Side-chain requirements for a nanobody against the DnaA C-terminal domain-containing protein

A protein surface that mixes lysines with hydrophobic and polar residues poses an awkward chemical problem: a binder must displace water from it without leaving charges or hydrogen-bonding groups unsatisfied. The site examined here, formed by helices and loops of a chromosomal replication initiator DnaA C-terminal domain-containing protein, was of this kind. All structures were computed, and the effect of each substitution was inferred from them rather than measured.

Target sequence: MKIEHIKDLIEEKTKLKLQTDSRLQHLVYTRAVLFTLCKKYTTSTLYEIGKLVGRDHASVLHGIKLYNQVIQRYDDRYKDLYNEIEFKIRVHLKLSLKHKDIKYYKHKYGKILVEHRQLLRKYRNLQKKTND

Starting nanobody sequence: QVQLVESGGGLVQPRGSLRLSCAASGFTEDIYQSSWYRQAPGKEREMVSTINLIVDLENYSDSVKGRFTISRDNAKNTVYLHMNSLKPEDTAVYYCNAFGGDDDPWGQGTQVTVSS

Structure prediction before any mutation:
Amino acid sequence: MKIEHIKDLIEEKTKLKLQTDSRLQHLVYTRAVLFTLCKKYTTSTLYEIGKLVGRDHASVLHGIKLYNQVIQRYDDRYKDLYNEIEFKIRVHLKLSLKHKDIKYYKHKYGKILVEHRQLLRKYRNLQKKTND
Amino acid sequence: QVQLVESGGGLVQPRGSLRLSCAASGFTEDIYQSSWYRQAPGKEREMVSTINLIVDLENYSDSVKGRFTISRDNAKNTVYLHMNSLKPEDTAVYYCNAFGGDDDPWGQGTQVTVSS
Repeated sequence: MKIEHIKDLIEEKTKLKLQTDSRLQHLVYTRAVLFTLCKKYTTSTLYEIGKLVGRDHASVLHGIKLYNQVIQRYDDRYKDLYNEIEFKIRVHLKLSLKHKDIKYYKHKYGKILVEHRQLLRKYRNLQKKTND
Repeated sequence: QVQLVESGGGLVQPRGSLRLSCAASGFTEDIYQSSWYRQAPGKEREMVSTINLIVDLENYSDSVKGRFTISRDNAKNTVYLHMNSLKPEDTAVYYCNAFGGDDDPWGQGTQVTVSS
């Protein structure tokens, strides 16, 4: 999957045009989702990813850090966007579903998946502590 | 925090071979992408090769495709660049880079010189 295809998926879902000079938070946050998914699922450089939206490599790196350190933890709207697009990418690439993809199935299968997701988060946090 | 140390550079004759190593230490479990870059005098740093462990893909710049191979030994937390059919144009400082989302560490670089 190419980075242009990931951009198209996000723009179709959000109805936004991401190549703009605007620094409004919803555009900054949506571009951060784009950058993070592009770096995770392709071999494209930060320079190539930045060209998608007219940004330099430092802005792309900043956006990825912003997503991982702030947006993912505190803004479910953009975490949900990320997870929906990630699911589409993984289906396209024929990759196995991860526990992160449970959000997609939540709409179909209710409370059991929500409890499963919460347990997996606790487990991952415990593993990080024990590895320290 | 992840620390990267490159090794294996040196002086080599044209059409020779070298293997560069990039050893990672620290919290390496989140690393999903490793890359080799190079910078020749007077030029910008350029990507040479990338390996993405999530999608099991490798990429190479056109200038090294067919001559260089990237590989990873997960048990040693080490990424290699196998360089064959070396040319004077490959002379540069080679840097490794790792990516895991929260950190984008770079090594100090290792000099590769291909005699003309």

Residues were numbered sequentially along each chain, not by an antibody scheme. Every substitution was made in the nanobody, and each variant was built from and compared with the best design so far, termed the working design.

1. The I54L/V55E/D104G variant was predicted to associate far less readily than the starting design, and could not be placed reliably on the target. In CDR2, I54 had rested against target K40 and Y41, and V55 against Y41, while D104 in CDR3 had touched target L61. A charge beside the tyrosine ring may have been costly, but the substitutions could not be separated.

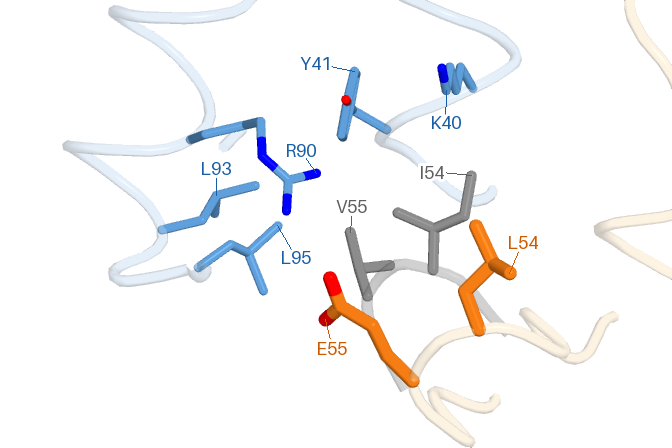
V55E and I54L overlaid on the earlier pose near target K40, Y41 and R90, with old side chains gray, new ones orange and target residues blue. Throughout, dashed lines are the polar contacts of just the one model drawn; some don't hold up in repeat predictions, and the text doesn't count them.

2. With Q33L/T50N in place, predicted binding fell sharply, leaving no dependable pose. Q33 in CDR1 had hydrogen-bonded to target K39 and to the backbone of K39 and T42, which a leucine side chain cannot do. T50 in CDR2 also gave up the methyl group it could offer target T43, so either loss may have mattered.

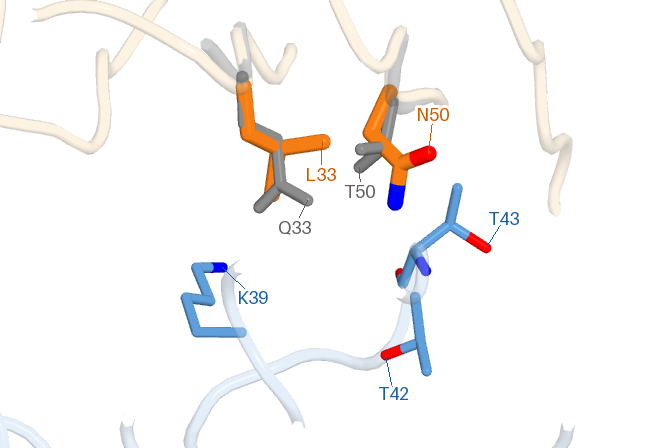
Q33L and T50N overlaid on the earlier pose, with target K39, T42 and T43.

3. As for D30E, modelled binding was essentially unaffected, and the substitution was not kept. Neither acid at this CDR1 position made steady contact with the target, although nanobody D102 gained a contact with target Q69.

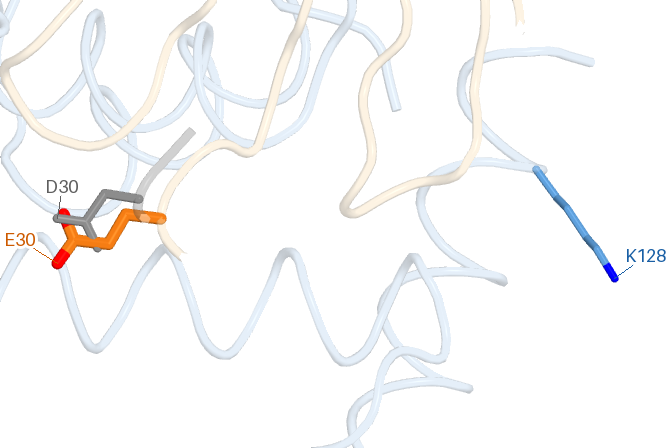
D30E, shown with target K128.

4. The Y32R variant was predicted to associate much less readily, and its placement was uncertain. The CDR1 tyrosine had lain against target K40. Arginine removed the ring and introduced a positive charge near target K39 and K40, plausibly replacing favorable packing with repulsion.

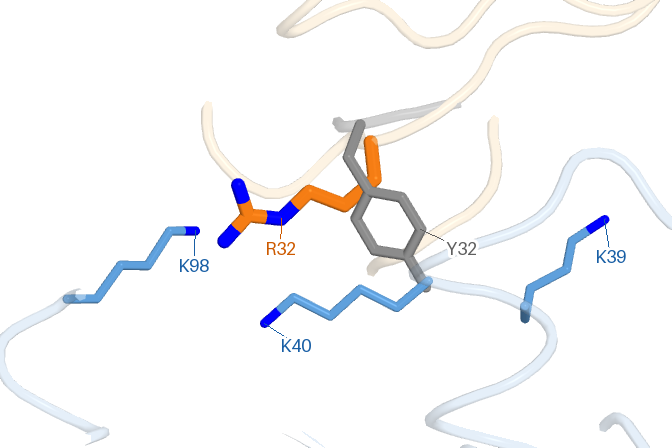
Y32R overlaid on the earlier pose, with target K39, K40 and K98.

5. With Y32W/V55T in place, predicted binding rose, and this became the working design. Where tyrosine had reached only target K40, tryptophan also met T36, K39 and I64, while T55 preserved the contact with target Y41. The broader ring, suited to covering the hydrocarbon stems of lysines, was the likelier contributor, though it was not tested alone. The gain came despite lost contacts from nanobody M47, G101 and D104 to target T45, N68 and L61, respectively.

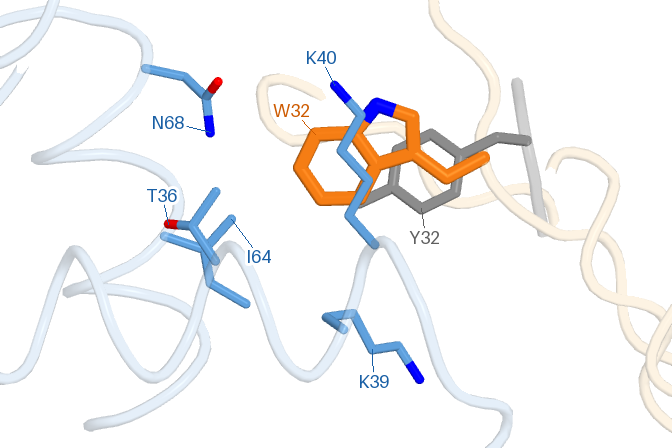
Y32W among target T36, K39, K40, I64 and N68.

6. In the case of L53F/F99Y/G101F, modelled binding suffered badly. Position 53 in CDR2 made no steady contact before or after. In CDR3, F99 had nestled among target K39, L46, L61 and I64, and tyrosine lost L46. F101 met target N68 and Q72 and formed a backbone hydrogen bond to N68, but nanobody W32 lost target K39 and I64. The new contacts may have come at the expense of more valuable ones.

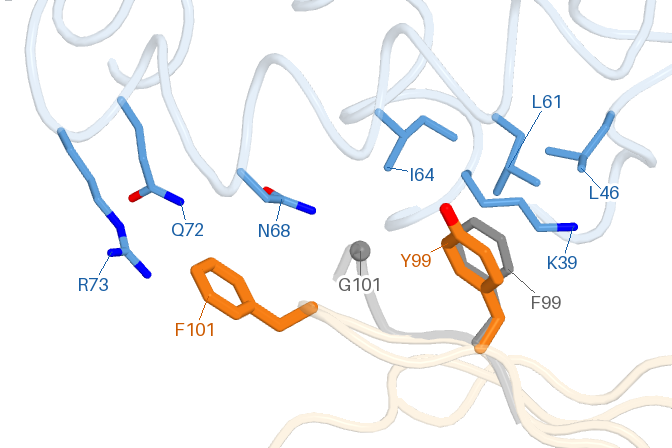
F99Y and G101F, with target K39, L46, L61, I64, N68 and Q72.

7. The T50F/I54L variant was predicted to associate far less readily, with no convincing pose. A phenyl ring may have been too bulky for the place T50 occupied against target T43, while leucine altered the branching of the side chain facing target K40 and Y41.

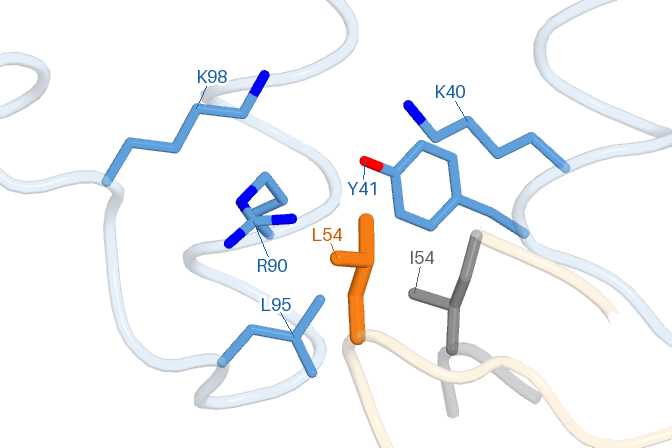
I54L, with target K40, Y41 and R90.

8. With D30Y/Q33K/G101F in place, predicted binding dropped steeply, and the complex could not be modelled reliably. D30 had made no steady contact, and G101 had only grazed target I64, K65 and N68. Q33K was a plausible cause, since it put a positive charge where an amide had bonded to target K39, although G101F had also appeared in variant 6.

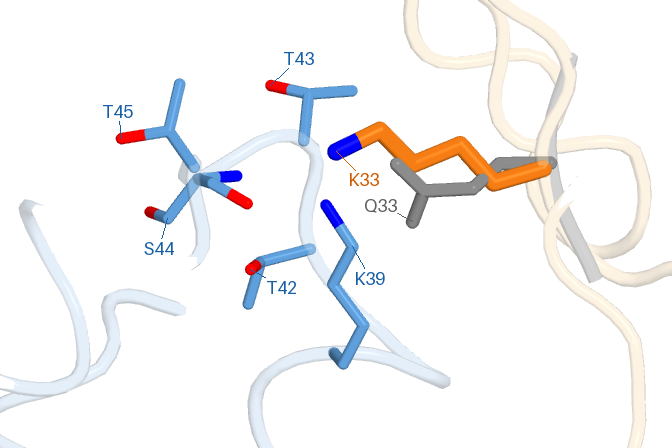
Q33K overlaid on the earlier pose, with target K39, T42 and T43.

9. For E58M/F99H, modelled binding suffered greatly, and the pose was again uncertain. E58 in CDR2 had merely brushed target T43, whereas F99 had occupied the largely hydrophobic patch around target L46, L61 and I64. Burying a polar imidazole there was the more probable penalty.

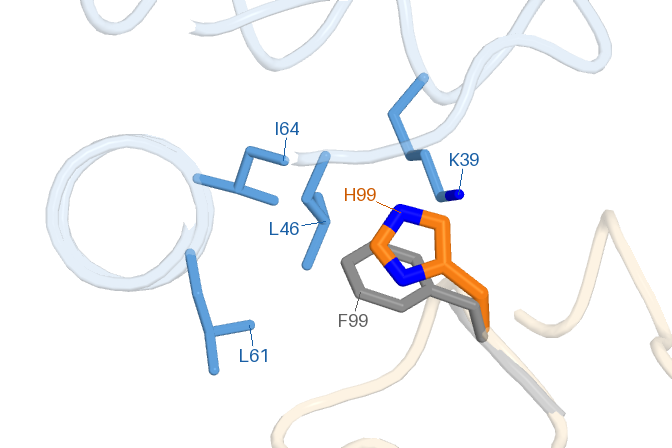
F99H overlaid on the earlier pose, with target K39, L46, L61 and I64.

10. The G101P variant was predicted to associate more readily and became the working design. Proline replaced glycine's glancing contacts with a firmer one against target N68, although nanobody W32 lost target I64. Its compact ring may also have stiffened CDR3 in a suitable conformation.

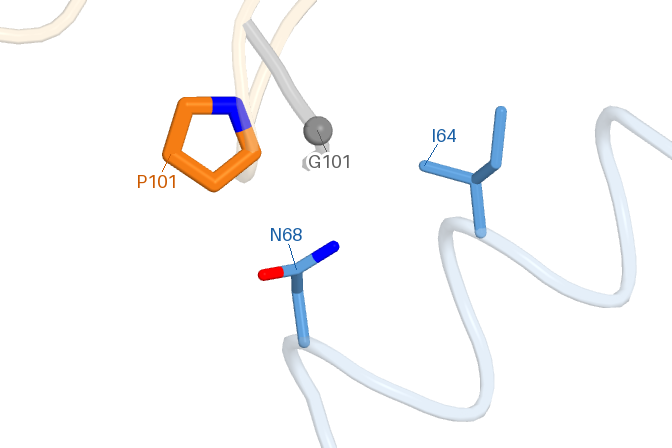
G101P beside target I64 and N68.

11. With I54L/F99Y in place, predicted binding fell markedly. L54 still met target K40 and Y41, whereas Y99 again lost target L46, suggesting that its hydroxyl fitted the hydrophobic patch poorly. However, I54L had also accompanied large losses in variants 1 and 7, so neither substitution could be blamed alone.

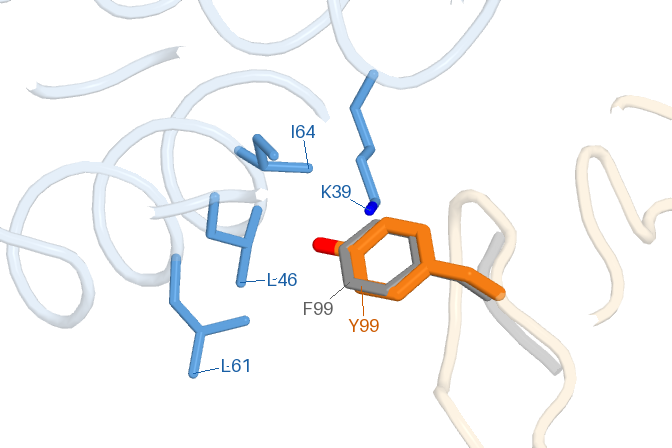
F99Y among target K39, L46, L61 and I64.

12. As for Q33N/S34M/L57G, modelled binding improved, and all three substitutions were carried forward. The shorter N33 kept the hydrogen bond to the target K39 backbone but lost glutamine's other interactions with K39 and T42. Position 34 in CDR1 remained without steady contact, and G57 in CDR2 lost a faint contact with target Y41 while still grazing T43. The contacts did not explain the gain.

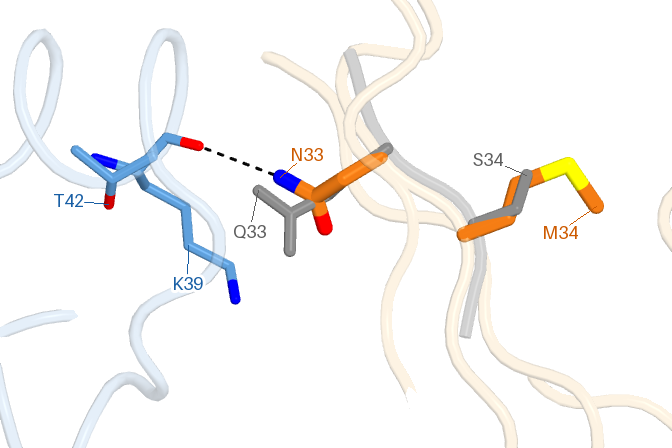
Q33N and S34M, with target K39 and T42.

13. The T50I/P101N variant was predicted to associate about as readily as the working design, which was retained. Isoleucine, β-branched like threonine, still rested on target T43, and N101 exchanged proline's packing for a backbone hydrogen bond to target N68. Nanobody N59 gained a hydrogen bond to the target T43 backbone and D104 a salt bridge to target K65, without net benefit.

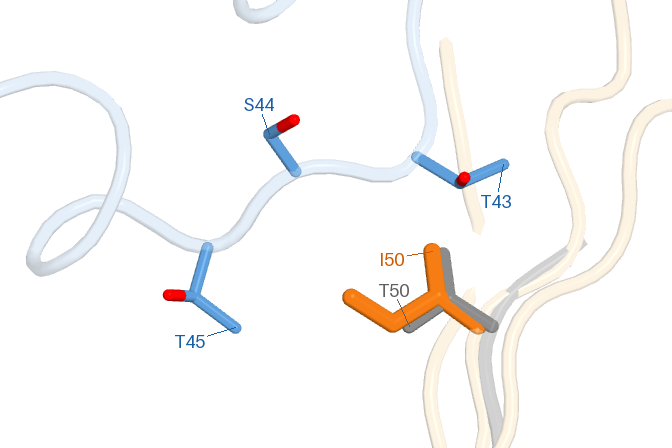
T50I beside target T43, S44 and T45.

14. With D103E in place, predicted binding stayed level, and the working design stood. The CDR3 aspartate had made no steady contact, and the longer glutamate only skimmed target K65, presumably too loosely to matter.

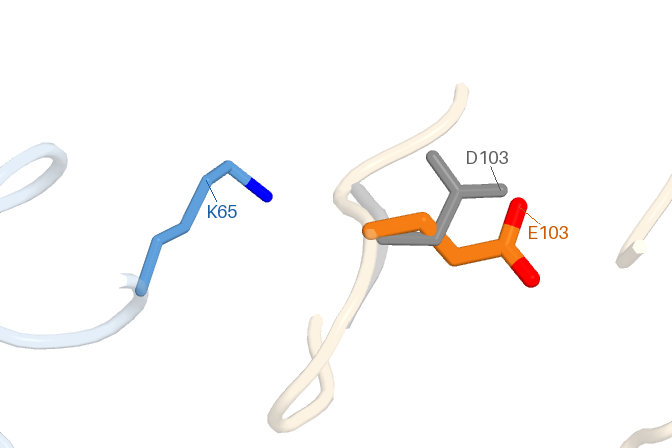
D103E near target K65.

15. For F99I/D102S, modelled binding was little affected, and neither substitution was kept. I99 retained target K39 and L46 but lost L61 and I64, while S102, like the aspartate, lightly touched target K65 and Q69. Nanobody D104 gained contact with target L61 and a salt bridge to K65, perhaps compensating. Position 99 thus appeared to tolerate a nonpolar side chain without a ring.

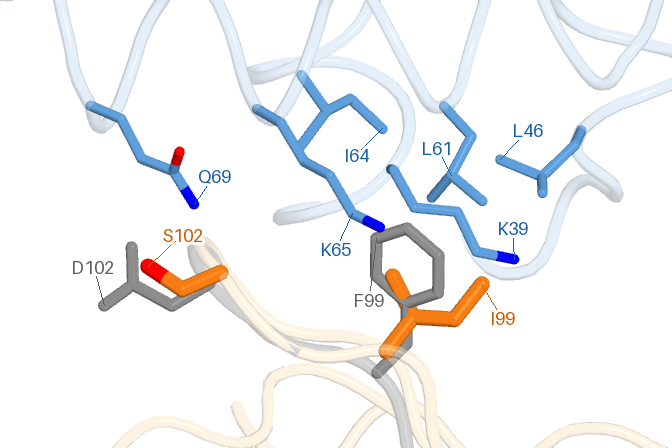
F99I and D102S, with target K39, L46, L61, I64, K65 and Q69.

16. The I54D/D103N variant was predicted to associate less readily and was set aside. D54 formed a salt bridge with target R90 but gave up isoleucine's packing against K40 and Y41, while position 103 made no steady contact either way. The ion pair probably did not repay the lost hydrophobic contact.

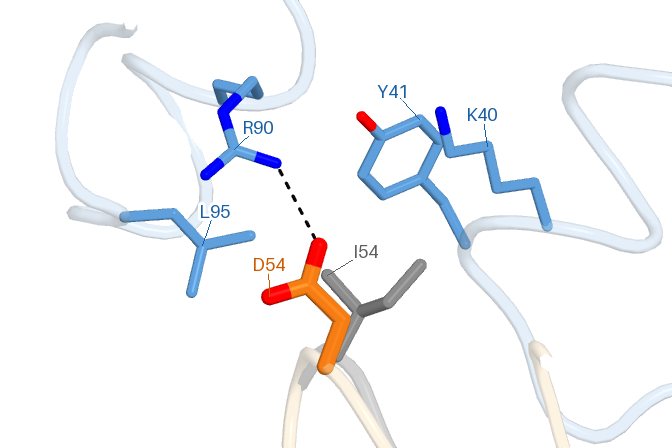
I54D, with target K40, Y41 and R90.

The best design overall was variant 12, which carried Y32W/Q33N/S34M/V55T/L57G/G101P. It was predicted to bind far better than the starting nanobody, with a confidently modelled interface in which W32 again reached target I64 and framework M47 met target T45.

Final sequence: QVQLVESGGGLVQPRGSLRLSCAASGFTEDIWNMSWYRQAPGKEREMVSTINLITDGENYSDSVKGRFTISRDNAKNTVYLHMNSLKPEDTAVYYCNAFGPDDDPWGQGTQVTVSS

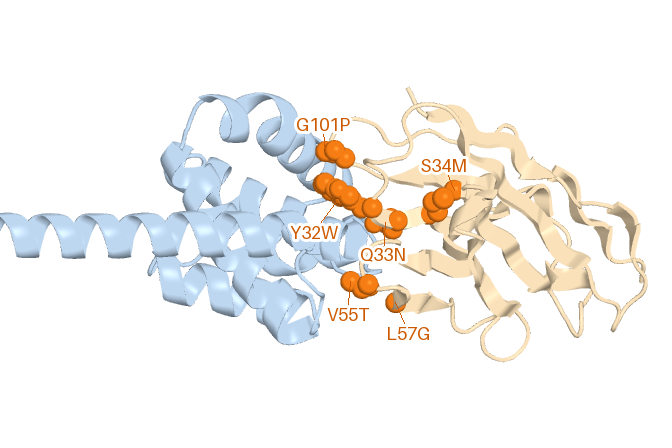
The final complex, with the target pale blue, the nanobody pale orange and side chains that differ from the start as orange spheres.

Overall, the predictions favored a nanobody that covered target K39 to T43 with nonpolar side chains and hydrogen-bonded to its backbone. This meant a broad aromatic at position 32 over target K39 and K40, and neutral amides at 33 and at the unvaried 52 for the backbone bonds. The preferred designs had a β-branched residue at 50 against target T43, isoleucine at 54 against K40 and Y41, and a small neutral residue at 55 beside Y41. In CDR3, the predictions favored a nonpolar residue at 99 that reached target L46, and proline over glycine at 101 against target N68.

Added salt bridges brought no net predicted gain. The clearest thing to avoid was arginine at 32. On the weaker evidence of combined substitutions, the predictions also disfavored leucine or lysine at 33, phenylalanine or asparagine at 50, leucine or aspartate at 54, glutamate at 55, polar rings at 99 and phenylalanine at 101.